# Mutating a nanobody against a Shewanella ABM domain-containing protein

The target was an ABM domain-containing protein from Shewanella.

Target sequence: MKITVFAQIKAHSGQSDALFNILKQLVSDTHTEAGCVEYTLHRSLDNANHFWMYEVWQSQAALDAHMASHHFNAFVVASEALVEKVEIHKSYAC

Starting nanobody, numbered sequentially along the chain: QVQLQESGGGLVQPGGSLRLSCAASGFTLSEYWMYWVRQAPEKGLEWVSTIIDRGNNTYYKDSVKGRFTVSRDNAKNTLYLQMNSLKPEDAAQYYCARLEGGSFLLKYRGQGTQVTVSS

In silico complex, binder last:
């Protein structure tokens, strides 16, 4: 069963361009994963510090492989000082 | 209050071994994703290893795979990093870290423990 993820990511003030750059790299690396159906970065029209990641994964196993990947774990560490808040919502399409 | 305390660092020769400990308090360690990260002088924070809540799912940076083993002791609420075949490039301040619940944000880490590898 495909898994949809909506991630809202808020940068610290003054850090949004640095965060944007590493998010772009994460998108590029994530597209190499066989289980990745969709992985699209969005930047808020109302606040340039706010981003959304729209993700679709083939299965829970595909999402687990993403979260275990080098590029995801490297991103988690690299983003630590740049990110103020993250909200993650998992769903399935009905 | 969430607290993490690292220990077990020290000076070793190349090829030597160390076991790092991370004592956790204020939360049940096995319920969270736990990270080992490290920082060398004048470098950014670097991912080393991740263990998730089931213990069989451990992940490593490629350069440490096969040499480092992350584990935990639920009775002691303590995380471990066994480091074998240490190399000069492994020298760093090592931290254990926990994600904020429901996110990928690394919110909690301890003071760190220093690992020095010299010939």
């Amino acid at each position: 069963m495909k898994i949809t993820v909506f991630a809202q990511i808020k940068a610290h003030s003054g850090q949004s361009d640095a965060l944007f750059n590493i998010l772009k790299q994460l998108v590029s690396d994530t597209h190499t994963e066989a289980g990745c159906v969709e992985y699209t970065l969005h930047r808020s029209l109302d606040n340039a510090n706010h981003f959304w990641m729209y993700e679709v994964w083939q299965s829970q196993a595909a999402l687990d492989a993403h979260m275990a990947s080098h590029h995801f774990n490297a991103f988690v560490v690299a983003s630590e000082a740049l990110v103020e808040k993250v909200e993650i919502h998992k769903s399935y399409a009905c | 209050q969430v607290q993490l305390q690292e220990s077990g660092g020290g000076l070793v020769q190349p090829g030597g071994s160390l076991r790092l400990s991370c004592a956790a308090s204020g939360f049940t360690l096995s319920e969270y994703w736990m990270y080992w990260v490290r920082q060398a002088p004048e470098k950014g924070l670097e991912w080393v290893s991740t263990i998730i809540d089931r213990g069989n799912n451990t992940y490593y940076k490629d350069s440490v795979k096969g040499r480092f083993t992350v584990s935990r002791d639920n009775a002691k609420n303590t995380l471990y990093l066994q480091m074998n075949s240490l190399k000069p490039e492994d020298a760093a301040q090592y931290y254990c870290a926990r994600l904020e619940g429901g996110s990928f944000l690394l919110k909690y880490r301890g003071q760190g423990t220093q690992v020095t590898v010299s010939s």

All structures and binding outcomes here were computed rather than measured.

## Step 1

Tyr35Met and Leu106Arg changed two binder residues resting on target Val76. Tyr35, in CDR1, also hydrogen-bonded to target Asn73, while Leu106, in CDR3, touched target Val77 and Glu80. Introducing the pair lowered predicted binding, so the starting design remained the incumbent.

Met35 kept its packing without the hydrogen bond, and Arg106 found no lasting contact, although binder Arg109 gained a salt bridge to target Glu80. A charge probably suited the valine patch poorly, but either mutation could have been responsible.

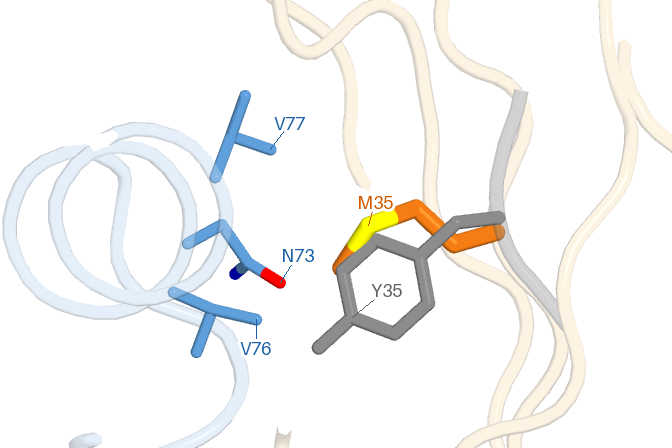
Tyr35Met, with the old side chain in gray, the new in orange, and target Asn73, Val76 and Val77 in blue. The close-ups each come from a single predicted structure, whose polar contacts are dashed; some don't hold up in repeat predictions, and the text doesn't count them.

## Step 2

Gly101Asp replaced a CDR3 glycine that had no stable contact with the target. Owing to this mutation, the modelled complex strengthened, and the variant became the incumbent.

Asp101 made no stable contact either. However, binder Gly102 gained a main-chain hydrogen bond with target Ile88, and binder Leu105 reached target Lys85 and Val86, while binder Tyr35 lost its contacts. Replacing a flexible glycine may have settled the loop against the target's strand.

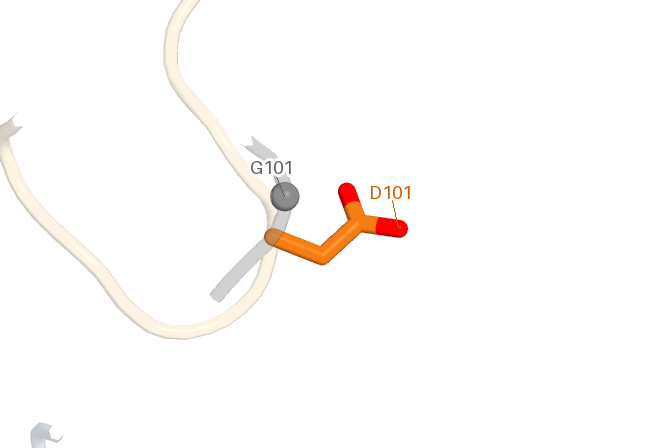
Gly101Asp, with no target residue close enough to draw.

## Step 3

Phe104Leu removed a CDR3 ring lying against target Ile9, Phe75 and Val86. When introduced into the incumbent, it greatly impaired predicted binding and was dropped.

Leu104 kept target Val86 but traded Ile9 and Phe75 for Phe72 and Ile88. Hydrophobicity alone apparently did not replace the size and shape of the phenyl ring.

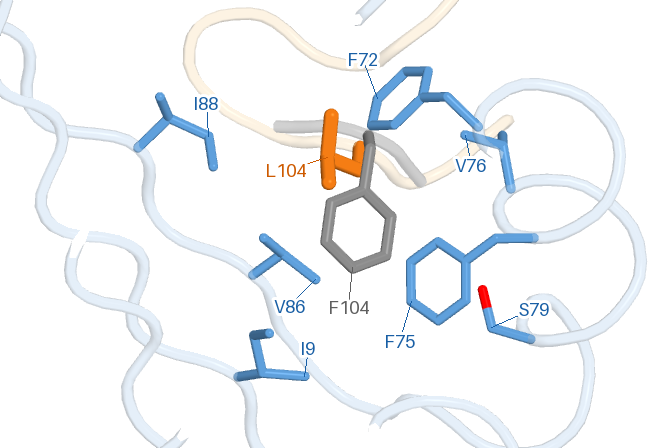
Phe104Leu among target Ile9, Phe72, Phe75, Val86 and Ile88.

## Step 4

Trp33Phe shrank a CDR1 aromatic that covered target Met67 and Ala68. Predicted binding afterwards remained comparable, and the incumbent stayed. Phe33 touched the same residues, suggesting that a single ring sufficed.

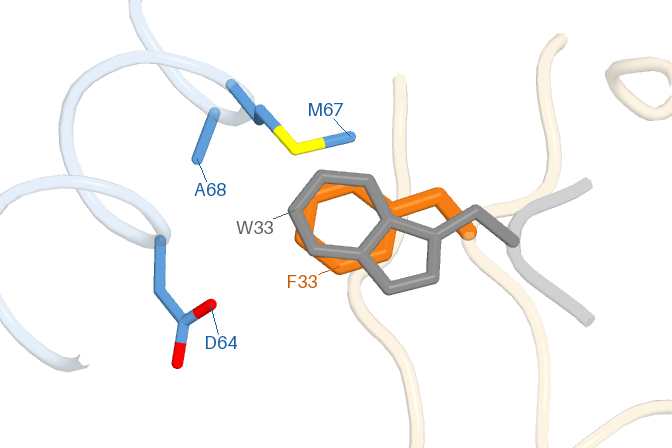
Trp33Phe beside target Asp64, Met67 and Ala68.

## Step 5

Trp33Tyr put a phenol where the indole met target Met67 and Ala68. Benchmarked against the incumbent, the variant ranked about equally for predicted binding, and Trp33 was retained. Tyr33 kept only the methionine contact, so this position seemed tolerant of different aromatics.

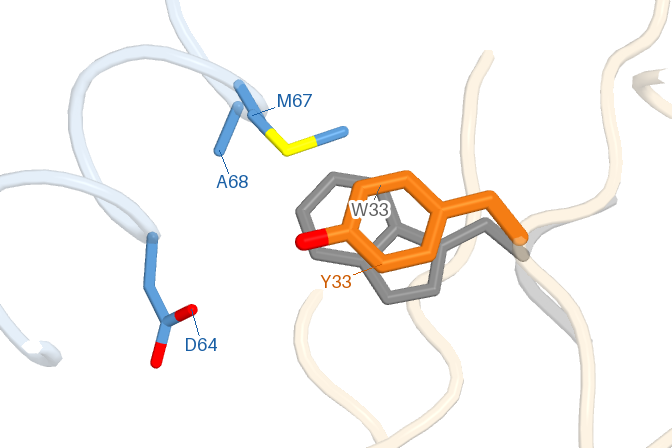
Trp33Tyr beside target Asp64, Met67 and Ala68.

## Step 6

Thr50Gln and Ile52Lys altered CDR2, where Thr50 hydrogen-bonded to target Asn73 and Ile52 had no regular partner. Introducing both raised predicted binding greatly, giving a new incumbent.

Gln50 kept that bond and added another to the backbone of target Met67. Lys52 lay against target Asp64 and formed a salt bridge with it. Pairing with this helical acid plausibly helped, though the mutations were not tested separately.

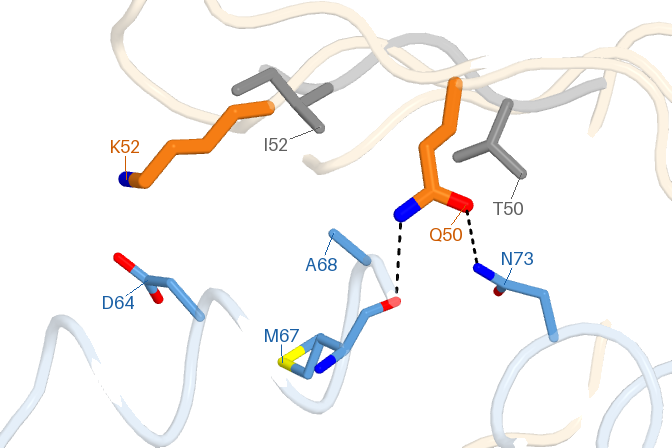
Thr50Gln and Ile52Lys with target Asp64, Met67, Ala68 and Asn73.

## Step 7

Gly102Glu and Phe104Thr replaced the glycine bonded to target Ile88 and the ring against target Ile9, Phe75 and Val86. Owing to these mutations, the modelled complex weakened, and neither was kept.

Both new residues merely grazed the target. Binder Asp101 took over the main-chain bond, but binder Ser103 and Leu105 each lost packing. Threonine was probably too small and polar to replace the ring, though the glutamate may have contributed.

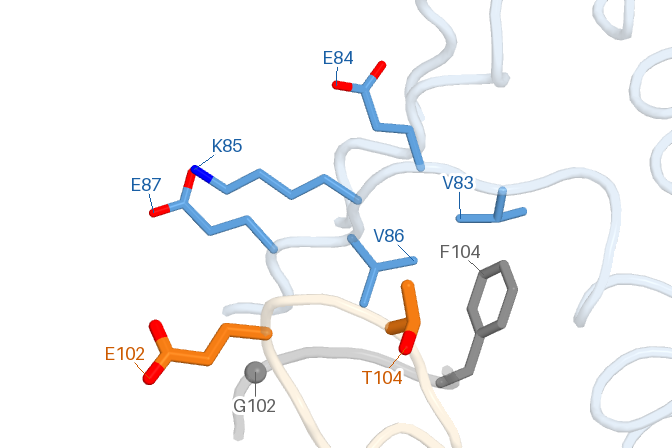
Phe104Thr and Gly102Glu along target Val83 to Glu87, with the old binder laid onto the new pose.

## Step 8

Phe104Leu and Leu106Ile changed that same ring and the leucine touching target Val76. When introduced together, they severely impaired predicted binding and were discarded.

Ile106 still touched target Val76, while Leu104 reached target Ile9, Phe72 and Phe75 but missed Val86. Given step 3, losing the phenylalanine could have accounted for the result.

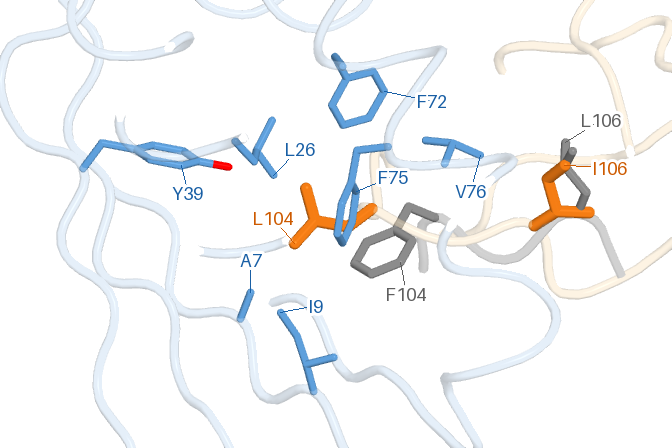
Phe104Leu and Leu106Ile near target Ile9, Phe72, Phe75 and Val76.

## Step 9

Gly102Tyr enlarged the residue bonded to target Ile88, and Phe104Ile removed the ring from its hydrophobic cluster. Predicted binding afterwards deteriorated sharply, leaving the incumbent in place.

Tyr102 hydrogen-bonded to target Gln60 and Lys90 and packed broadly, but the main-chain bond disappeared. Ile104 retained the ring's partners and added target Phe72. The extra contacts apparently could not compensate for lost backbone pairing, an altered fit, or both.

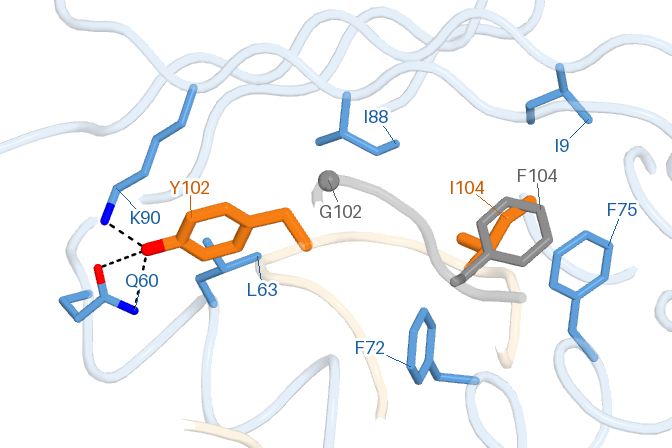
Phe104Ile and Gly102Tyr with target Ile9, Gln60, Phe75, Ile88 and Lys90.

## Step 10

Lys52His and Leu105Phe replaced the lysine paired with target Asp64 and the leucine lying across target Val83, Lys85 and Val86. Against the incumbent, the variant ranked far lower for predicted binding and was rejected.

His52 still touched target Asp64 but made no salt bridge, as expected of a mostly neutral side chain. Phe105 exchanged target Lys85 for Glu84. The lost charge pair was a likely cause, although the bulkier ring could not be excluded.

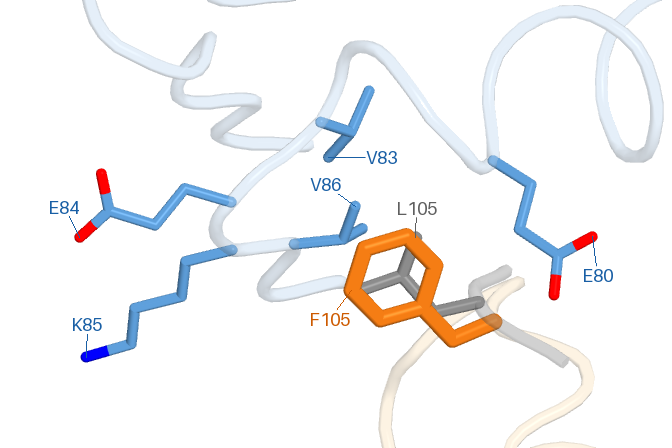
Leu105Phe beside target Glu80 and Val83 to Val86.

## Step 11

Ser103Ile and Phe104Thr changed neighbours that both touched target Val86, the ring also meeting Ile9 and Phe75. Introducing them lowered predicted binding steeply, and the incumbent stood.

Ile103 found target Phe72 and Ile88, Thr104 kept only Val86, and binder Gly102 lost its main-chain bond. Hydrophobic bulk next door seemingly could not stand in for the ring.

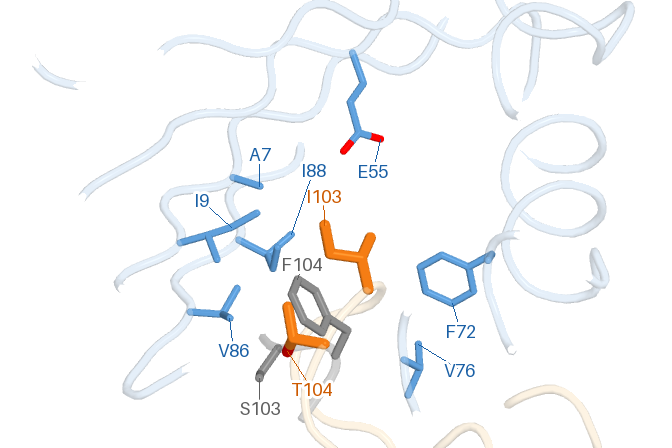
Phe104Thr and Ser103Ile near target Ile9, Phe72, Val86 and Ile88.

## Step 12

Gly102Glu and Phe104Leu again changed the backbone partner of target Ile88 and the ring against target Ile9, Phe75 and Val86. With this pair, the modelled complex weakened greatly, so neither was carried forward.

Glu102 preserved the main-chain bond, but Leu104 shifted to target Phe72 and Ile88, much as in step 3. Backbone pairing alone appeared insufficient.

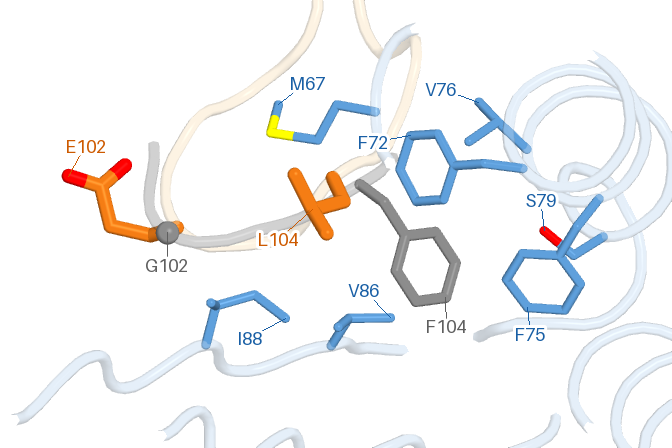
Phe104Leu and Gly102Glu with target Phe72, Phe75, Val86 and Ile88.

## Step 13

Phe104Trp enlarged the ring in the hydrophobic cluster, and Leu106Ile reshaped the side chain on target Val76. Placed in the incumbent, they impaired predicted binding and were not retained.

Ile106 kept its contact. Trp104 held the ring's partners and spread to target Phe72, Val76, Ser79, Val83 and Ile88, while binder Trp33 lost target Ala68. These contacts did not readily explain the decline, though the indole may have crowded the site.

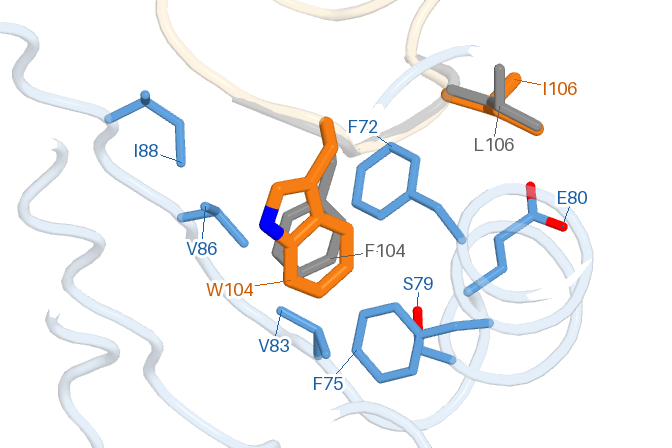
Phe104Trp and Leu106Ile with target Phe72, Phe75, Ser79, Val83 and Val86.

## Step 14

Gly102Leu changed only the glycine bonded to the backbone of target Ile88. Predicted binding after this mutation deteriorated severely, and the incumbent remained.

Leu102 lost the bond and only brushed that isoleucine, suggesting that its side chain disturbed the strand pairing. Binder Tyr35 regained its hydrogen bond to target Asn73, as in several earlier rejected variants, without rescuing the design.

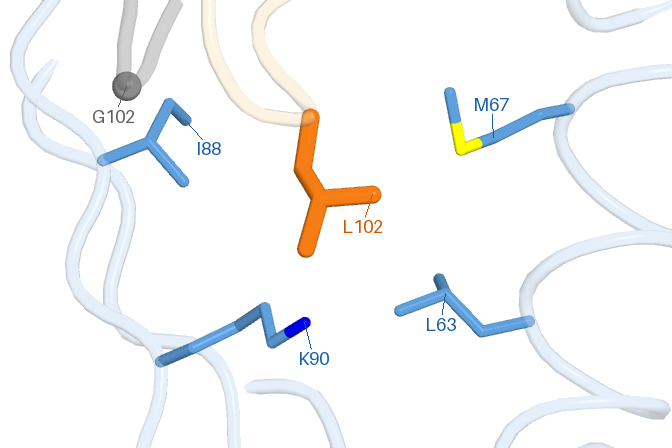
Gly102Leu near target Leu63, Met67, Ile88 and Lys90, with the old binder laid onto the new pose.

## Step 15

Gln50Thr reverted the glutamine bonded to target Met67 and Asn73, while Gly102Asn replaced the glycine paired with target Ile88. Benchmarked against the incumbent, the variant ranked higher for predicted binding and replaced it.

Thr50 held only target Asn73, Asn102 preserved the main-chain bond, and binder Trp47 gained contact with target Val77. Asparagine tolerates some backbone conformations typical of glycine and may have steadied the loop, though neither mutation was isolated. The glutamine's extra bond appeared dispensable.

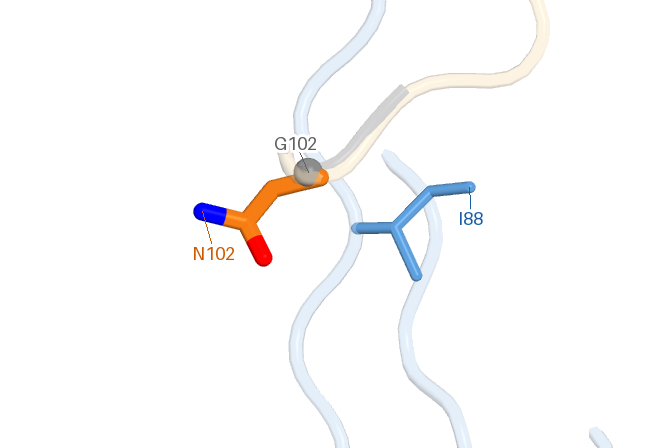
Gly102Asn beside target Ile88.

## Step 16

Gly55Ser changed a CDR2 glycine without lasting target contacts, and Leu99Glu changed a CDR3 leucine that skimmed target Val76. Introducing both lowered predicted binding greatly, and they were dropped.

Neither new residue engaged the target consistently, and binder Phe104 actually gained packing, so the contacts left the loss unexplained. A carboxylate near a hydrophobic surface or a strained CDR2 turn might have been responsible.

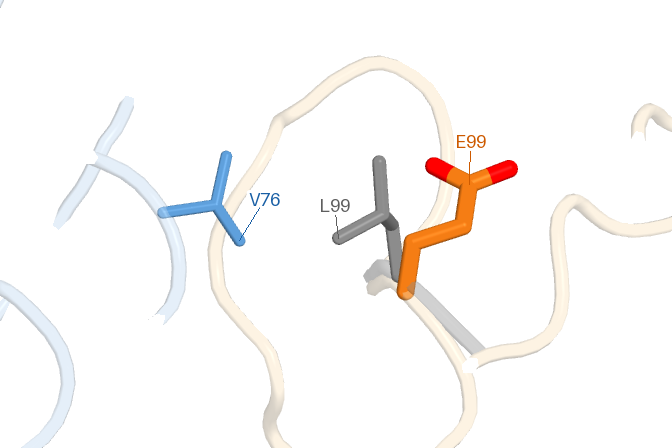
Leu99Glu beside target Val76.

## The final design and what the target wants

The best design came from step 15. It carried Ile52Lys, Gly101Asp and Gly102Asn, and ranked far above the start for predicted binding, with a confidently modelled interface.

Final sequence: QVQLQESGGGLVQPGGSLRLSCAASGFTLSEYWMYWVRQAPEKGLEWVSTIKDRGNNTYYKDSVKGRFTVSRDNAKNTLYLQMNSLKPEDAAQYYCARLEDNSFLLKYRGQGTQVTVSS

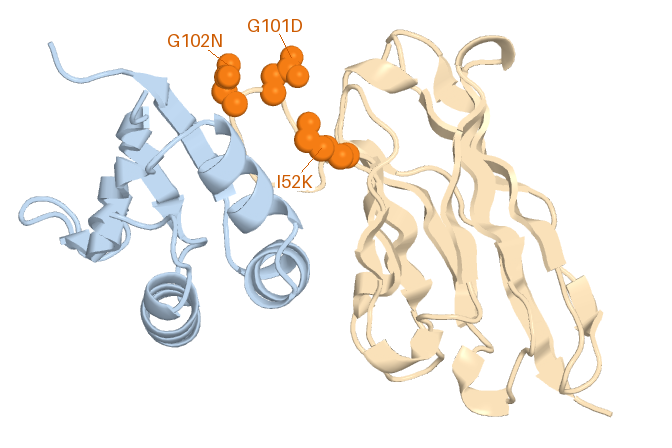
The final complex, with the target pale blue, the binder pale orange, and side chains differing from the start as orange spheres.

In CDR3, the predictions favored phenylalanine at binder position 104, against target Ile9, Phe75 and Val86. They also favored aspartate at 101 and a residue at 102, asparagine or glycine, that kept the backbone paired with target Ile88. Binder Leu105 covered the target's strand and Leu106 its helical Val76, though neither was mutated alone.

Along the target's helices, the favored design placed a lysine at binder position 52 opposite Asp64, a hydrogen-bonding side chain at 50 opposite Asn73, and an aromatic at 33 over Met67, where tryptophan, phenylalanine and tyrosine fared similarly. Framework contacts, including binder Trp47 on target Val77 and binder Arg109 with target Glu80, went untested.

The predictions argued against replacing binder Phe104 or putting leucine at 102. Less certainly, because those mutations came in pairs, they disfavored losing the charge at 52 or adding one at 99 or 106. Additional contacts alone were no guarantee of better predicted binding.